# Mutating a nanobody against an acyl carrier protein

The target is the acyl carrier protein of *Dethiosulfovibrio*.

Target sequence: MSRADIELKVRQAVATELGMSVEDVPSDGDLETLGADSMNVVDIVMELEDAYGLEVPEEAMEAVKLVSDLTNYVAARVS

Starting nanobody, numbered sequentially along the chain: QVQLVESGGGSVQAGGSLRLSCAASGYTSSIFIVGWFRQAPGKEREGVAALNIFRGKTYYADSVKGRFTVSLDNAKNTVYLQMNSLKPEDTALYYCAASSNPRDAELSLDNADYWGQGTQVTVSA

Backbone model:
């Protein structure tokens, strides 16, 4: 599974949660600037956990700021 | 619990290359920074290179910039240190280390939660 595939799925999860087009979600965008609150981030992470069979620690969810944080985390744990 | 196991150490002549590996096992979902320290006889353990997995950033000691590269393998849970243009001064016991705190930016002696056993690198003049 490529990083590009993971990035697209992460961007899609963000777009779905925030009611945006995926084209409007930059790969390194700031989630708060895109309009995400802490509950949006939790819901995005839960979607990624389900999609990839991952378990993301709570402290990681609290530290997420960028779209690329999620891409980096998932890419390092799937293969 | 996380276990780190280094391999790839050995002896080379100055100017040579080696690639060290650090295989991680156990609860690796909690690992956010992974990197390399080294300790030469009679010296303090010093940071060499690190990868902040969460932020996607790498860090290098000034003495190894341009010669060493840290990377994450496509075979998950393995981190490499590619060491090129080796010098006798690079002779040391090399340790893999990791931090489980996603808010830390760099790896340090104070924030490393997990350590490997070390692998010896010896560079002959």
């Amino acid at each position: 599974m490529s990083r590009a595939d993971i990035e697209l799925k992460v961007r899609q999860a963000v777009a779905t949660e925030l009611g945006m087009s995926v084209e409007d979600v930059p790969s390194d965008g700031d989630l708060e600037t895109l309009g995400a609150d802490s509950m949006n981030v939790v819901d995005i992470v839960m979607e990624l956990e389900d999609a990839y069979g991952l378990e993301v620690p709570e402290e990681a969810m609290e530290a997420v700021k960028l779209v690329s944080d999620l891409t980096n985390y998932v890419a390092a744990r799937v293969s | 619990q996380v276990q780190l196991v280094e391999s790839g150490g050995g002896s080379v002549q100055a100017g040579g290359s080696l690639r060290l590996s650090c295989a991680a096992s156990g609860y690796t979902s909690s690992i956010f920074i992974v990197g390399w320290f080294r300790q030469a006889p009679g010296k303090e353990r010093e940071g060499v290179a690190a990868l902040n997995i969460f932020r996607g950033k790498t860090y290098y000691a000034d003495s190894v910039k341009g010669r060493f590269t840290v990377s994450l393998d496509n075979a998950k849970n393995t981190v490499y240190l590619q060491m090129n243009s080796l010098k006798p001064e690079d002779t040391a016991l090399y340790y893999c280390a990791a931090s489980s705190n996603p808010r830390d930016a760099e790896l340090s002696l104070d924030n490393a939660d997990y350590w490997g056993q070390g692998t010896q690198v010896t560079v002959s003049a």

All structures and binding effects here are computed predictions rather than measurements.

## Trial 1: p.Pro102Arg

What p.Pro102Arg does to predicted binding, relative to the starting design, is reduce it. The mutation replaces a rigid ring in the binder's CDR3 loop with a long, positively charged side chain. Neither version is placed reliably on the target, so contacts cannot explain the loss. The starting sequence remains the working design.

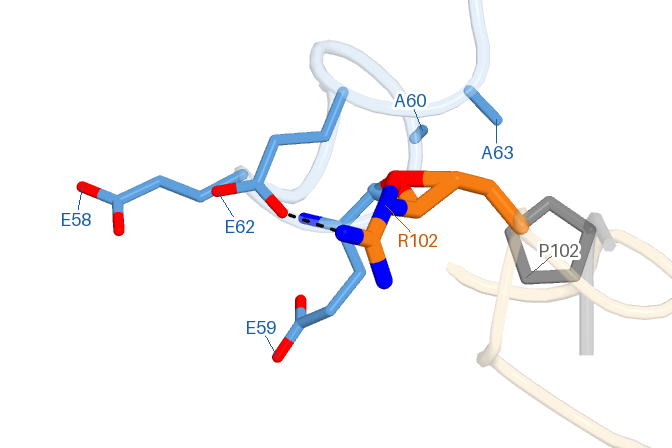
p.Pro102Arg, with the old side chain in gray, the new one in orange, and target Glu59, Ala60, Glu62 and Ala63 in blue. Throughout, dashed lines are the polar contacts of just the one model drawn; the text counts only contacts that most of the models share.

## Trial 2: p.Arg55Glu

Predicted binding strength for p.Arg55Glu is lower than for the working design. This reverses a charge in CDR2. An acidic target may disfavor another negative group, but there is no trustworthy pose to check that against.

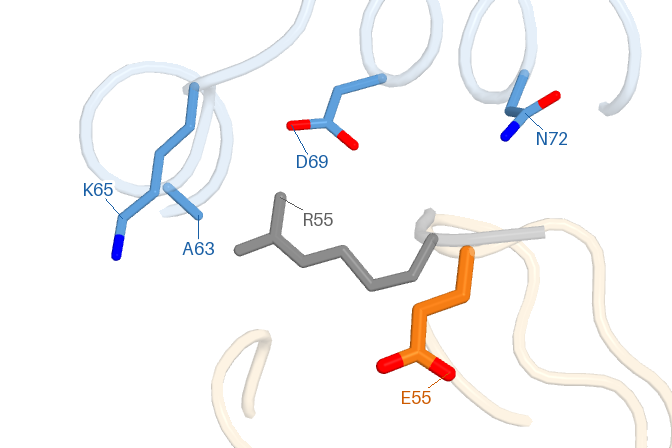
p.Arg55Glu with target Ala63, Lys65, Asp69 and Asn72.

## Trial 3: p.Pro102His

The p.Pro102His variant is expected to leave the binder less able to bind. Again, its placement is uncertain. Histidine and arginine both remove proline's restraint on the backbone, which may matter for the shape of CDR3.

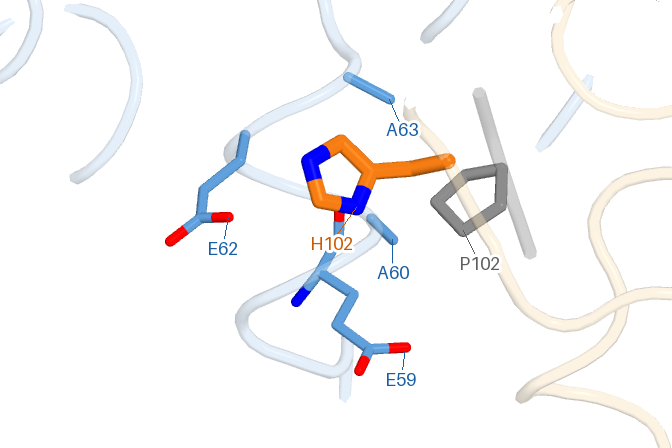
p.Pro102His with target Glu59, Ala60, Glu62 and Ala63.

## Trial 4: p.Ile31Glu

The modelled effect of p.Ile31Glu is to reduce binding relative to the working design. A hydrophobic CDR1 side chain becomes negatively charged, but with no dependable pose before or after, the cause stays open.

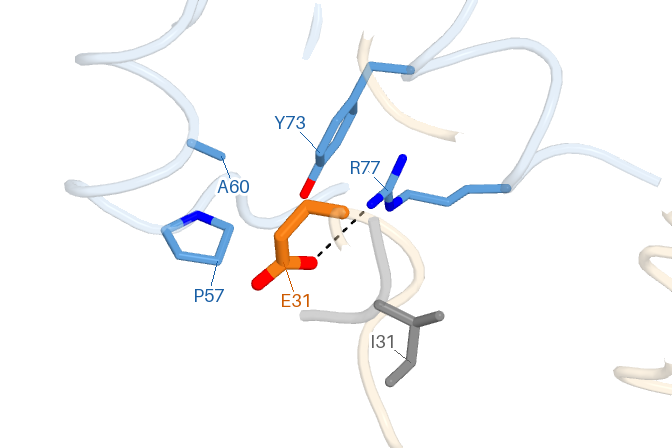
p.Ile31Glu with target Pro57, Ala60, Tyr73 and Arg77.

## Trial 5: p.Ile53Leu

Computed binding strength for p.Ile53Leu is far higher than for the working design. The binder now settles into a credible pose, with Leu53 of CDR2 just grazing target Asn72, Tyr73 and Ala76.

Such light contacts hardly explain so large a gain. Leucine matches isoleucine in size but branches farther from the backbone, which may let the loop sit better against the target helix. This variant becomes the working design.

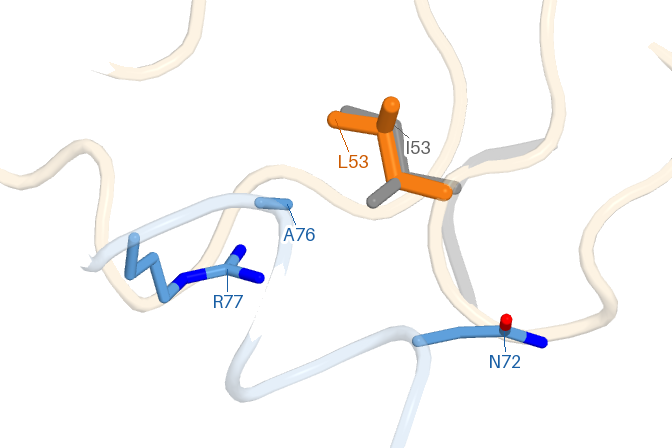
p.Ile53Leu with target Asn72, Ala76 and Arg77.

## Trial 6: p.Phe54Leu

The p.Phe54Leu variant is predicted to leave the binder better able to bind. In CDR2, Phe54 rests against target Ala60, Ala63, Val64, Asp69 and Tyr73. The smaller Leu54 keeps only Asp69 and Tyr73 from that set, and its backbone hydrogen bond to target Asn72 survives. Elsewhere, binder Arg103 gains a salt bridge to target Glu62.

Removing the bulky ring may let neighboring loops settle more favorably: fewer contacts at one residue can accompany a better interface overall. The mutation joins the working design.

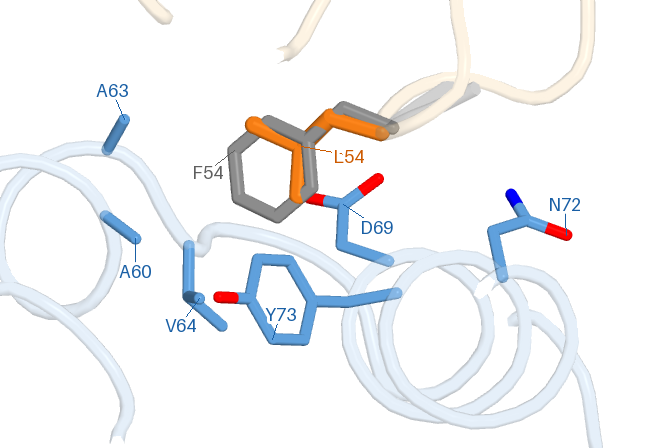
p.Phe54Leu with target Ala60, Ala63, Val64, Asp69, Asn72 and Tyr73.

## Trial 7: p.Leu54Gln

What p.Leu54Gln does to predicted binding is reduce it sharply. The working design's Leu54 lies against target Asp69 and Tyr73, whereas glutamine leaves the binder without a reliable pose. Since phenylalanine and leucine both support one, the patch around Tyr73 probably prefers a nonpolar partner.

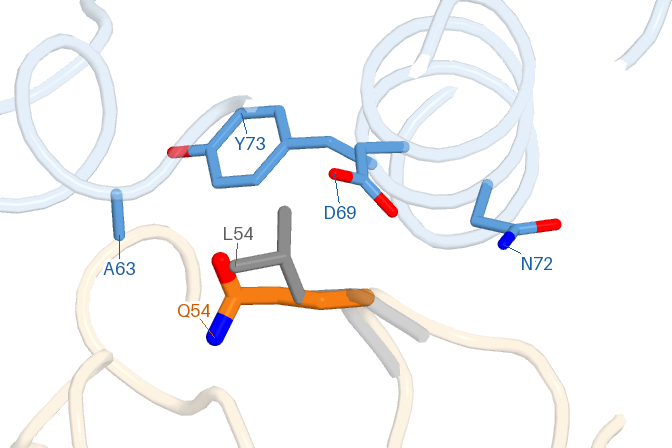
p.Leu54Gln laid onto the earlier design's pose, with target Ala63, Asp69, Asn72 and Tyr73.

## Trial 8: p.Gly56Leu

Modelled binding strength for p.Gly56Leu is far lower than for the working design. Gly56 in CDR2 only brushes target Asn72, while leucine makes fuller contact with it. That added contact does not explain the loss. The loop may need backbone angles that glycine adopts more easily than other residues.

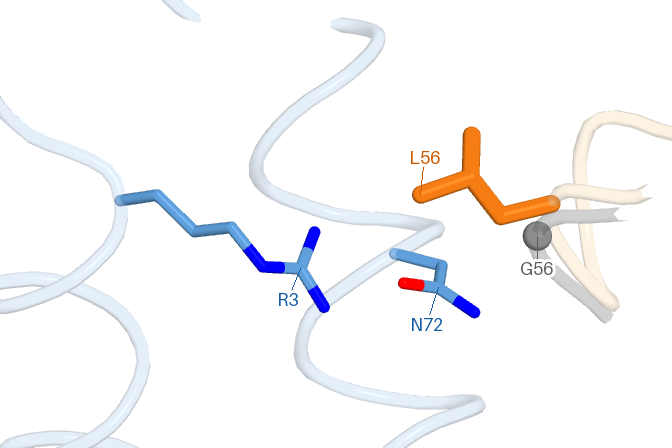
p.Gly56Leu with target Arg3 and Asn72.

## Trial 9: p.Gly56Ser

The p.Gly56Ser variant is expected to leave the binder much less able to bind. Serine skims target Asn72 just as glycine does. So large a cost for so small a side chain suggests a problem with loop geometry more than with bulk.

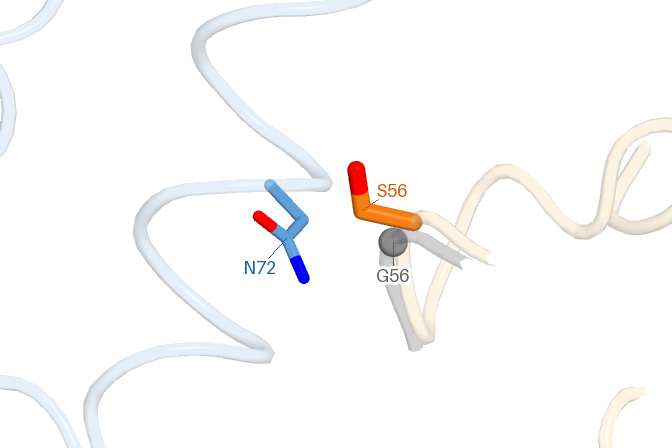
p.Gly56Ser with target Asn72.

## Trial 10: p.Gly56Arg

The computed effect of p.Gly56Arg is a large drop in binding relative to the working design. Where glycine lightly touches target Asn72, arginine leaves the whole pose uncertain. Hydrophobic, small polar and charged replacements all fare badly, pointing to a need for glycine itself.

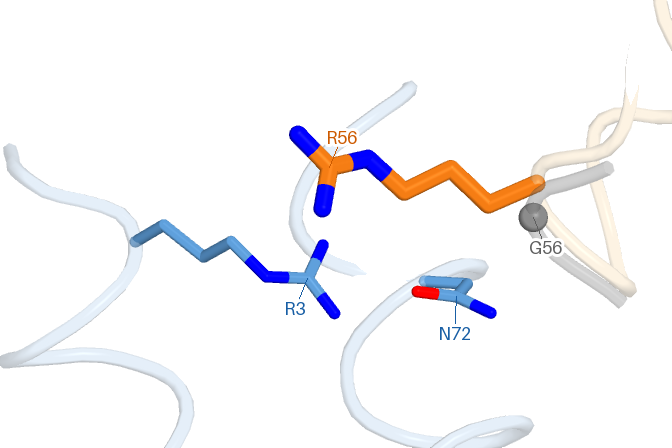
p.Gly56Arg with target Arg3 and Asn72.

## Trial 11: p.Phe32Trp

Predicted binding strength for p.Phe32Trp is far below that of the working design. Phe32 in CDR1 nestles against target Ala60 and Tyr73, whose methyl group and aromatic ring suit a phenyl side chain. With tryptophan, no dependable pose emerges, perhaps because its double ring is too large for the site.

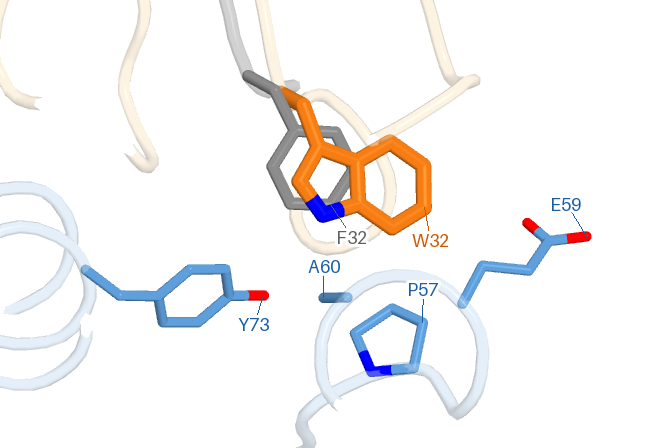
p.Phe32Trp with target Pro57, Glu59, Ala60 and Tyr73.

## Trial 12: p.Leu53Pro

The p.Leu53Pro variant is predicted to leave the binder far less able to bind. In the current working design, Leu53 sits against target Ala76; with proline, the binder has no settled placement. Proline is nonpolar too, but it probably lacks the reach and may distort CDR2.

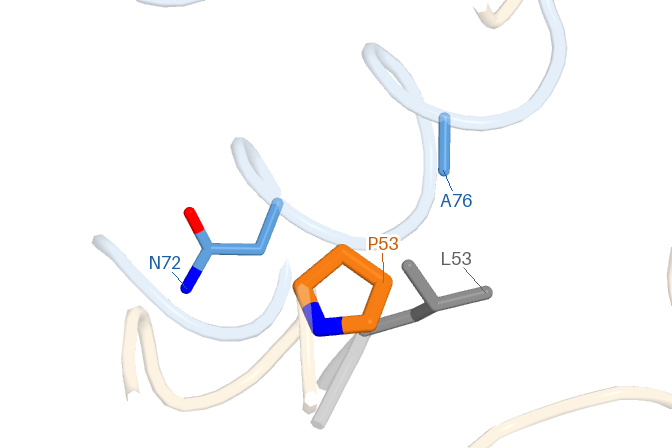
p.Leu53Pro laid onto the earlier design's pose, with target Asn72 and Ala76.

## Trial 13: p.Leu53Gln

What p.Leu53Gln does to modelled binding is weaken it greatly. Leucine's contact with target Ala76 gives way to an uncertain pose. Glutamine has enough length, but its polar amide is likely a poor partner for alanine's methyl group.

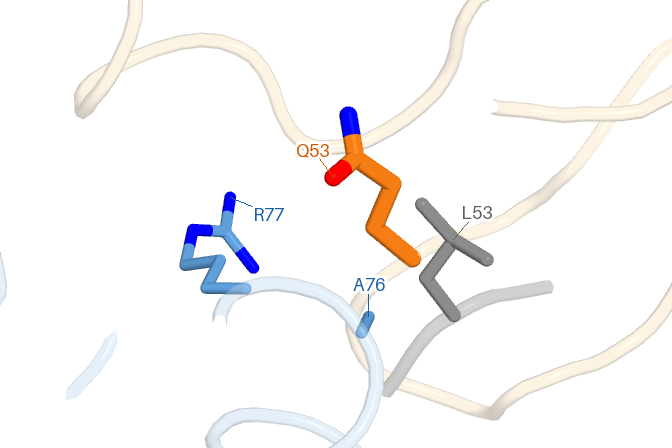
p.Leu53Gln with target Ala76 and Arg77.

## Trial 14: p.Leu53Asn

Computed binding strength for p.Leu53Asn is much lower than for the working design. Asparagine roughly copies the shape that leucine presents to target Ala76, but it is polar, and the pose becomes unreliable. Alongside isoleucine, proline and glutamine, this suggests that the position needs both leucine's shape and its hydrophobicity.

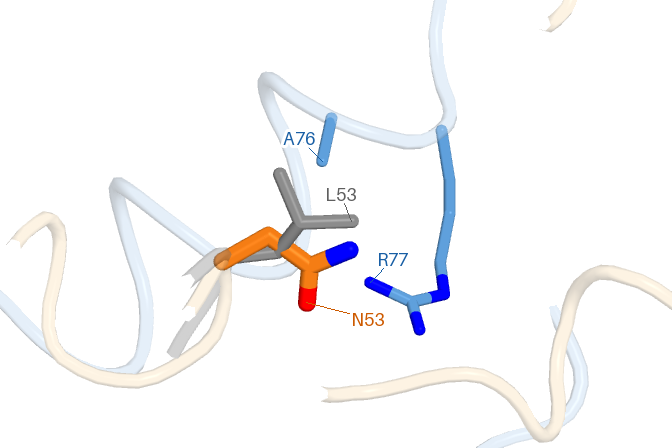
p.Leu53Asn with target Ala76 and Arg77.

## Trial 15: p.Pro102Arg

Made now on the working design carrying Leu53 and Leu54, p.Pro102Arg is expected to leave the binder far less able to bind. Pro102 leans on target Glu59 and Ala63, while the arginine variant cannot be placed with confidence. Nearby glutamates do not guarantee a useful salt bridge, and proline's compact, rigid shape may count for more.

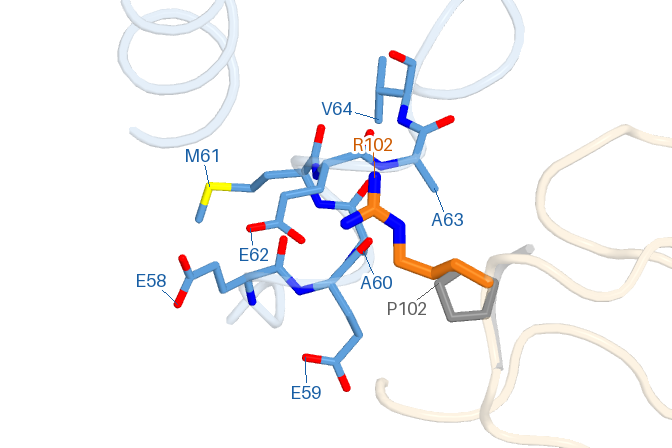
p.Pro102Arg laid onto the earlier design's pose, with target residues Glu58 through Val64.

## Trial 16: p.Ser30Tyr

The predicted effect of p.Ser30Tyr is to reduce binding relative to the working design. Ser30 in CDR1 makes glancing contact with target Pro57, and tyrosine packs against it more fully. Aromatic rings often pair well with proline, so the contacts leave this loss unexplained.

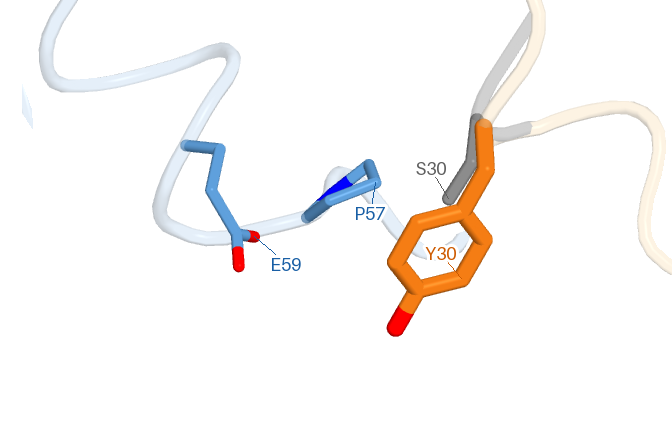
p.Ser30Tyr with target Pro57 and Glu59.

## Trial 17: p.Lys57Ser

Modelled binding strength for p.Lys57Ser is higher than for the working design. Neither residue at this CDR2 position makes lasting contact with the target. The gain is presumably indirect, perhaps through loop conformation. The mutation is kept.

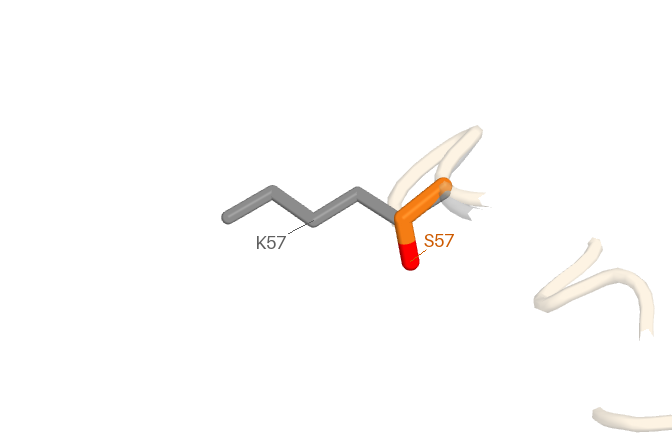
p.Lys57Ser, with no target residue close enough to be drawn.

## The final design: p.Ile53Leu/p.Phe54Leu/p.Lys57Ser

The best design overall has a confidently modelled interface and is predicted to bind far better than the start.

Final sequence: QVQLVESGGGSVQAGGSLRLSCAASGYTSSIFIVGWFRQAPGKEREGVAALNLLRGSTYYADSVKGRFTVSLDNAKNTVYLQMNSLKPEDTALYYCAASSNPRDAELSLDNADYWGQGTQVTVSA

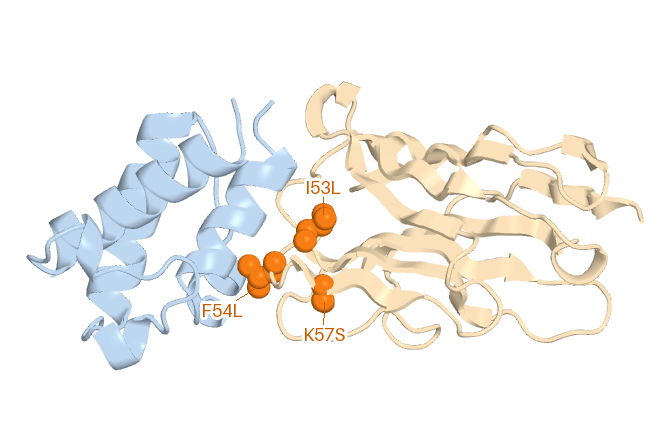
The whole final complex, with the target in pale blue, the binder in pale orange and the side chains that differ from the start as orange spheres.

## What this target wants from a binder

The predictions favor well-fitted nonpolar side chains against a largely helical patch of the target. Binder Leu53 meets target Ala76, Leu54 meets target Asp69 and Tyr73, Phe32 meets target Ala60 and Tyr73, and Pro102 meets target Glu59, Ala60 and Ala63.

Polar contacts accompany this packing. Binder Arg55 forms a salt bridge with target Asp69 and a hydrogen bond to the backbone of target Ala63, which argues for keeping its positive side chain. The binder's backbone hydrogen-bonds to target Asn72 through Leu54 and Arg55, to target Arg77 through Thr28, Ser29 and Ile31, and to target Tyr73 through Ser29. In the binder's framework, Leu72 and Asn74 rest on target Ala76, and Asn74 hydrogen-bonds to the target backbone at Ala75 and Val78, though no trial tests these framework positions.

Within the binder, the predictions also favor glycine at 56 and serine over lysine at 57. They argue against polar amides at 53 or 54, isoleucine or proline at 53, larger aromatic side chains at 30, 32 or 54, glutamate at 31 or 55, and arginine or histidine at 102. For this target, they favor precise fit over added bulk or extra contact.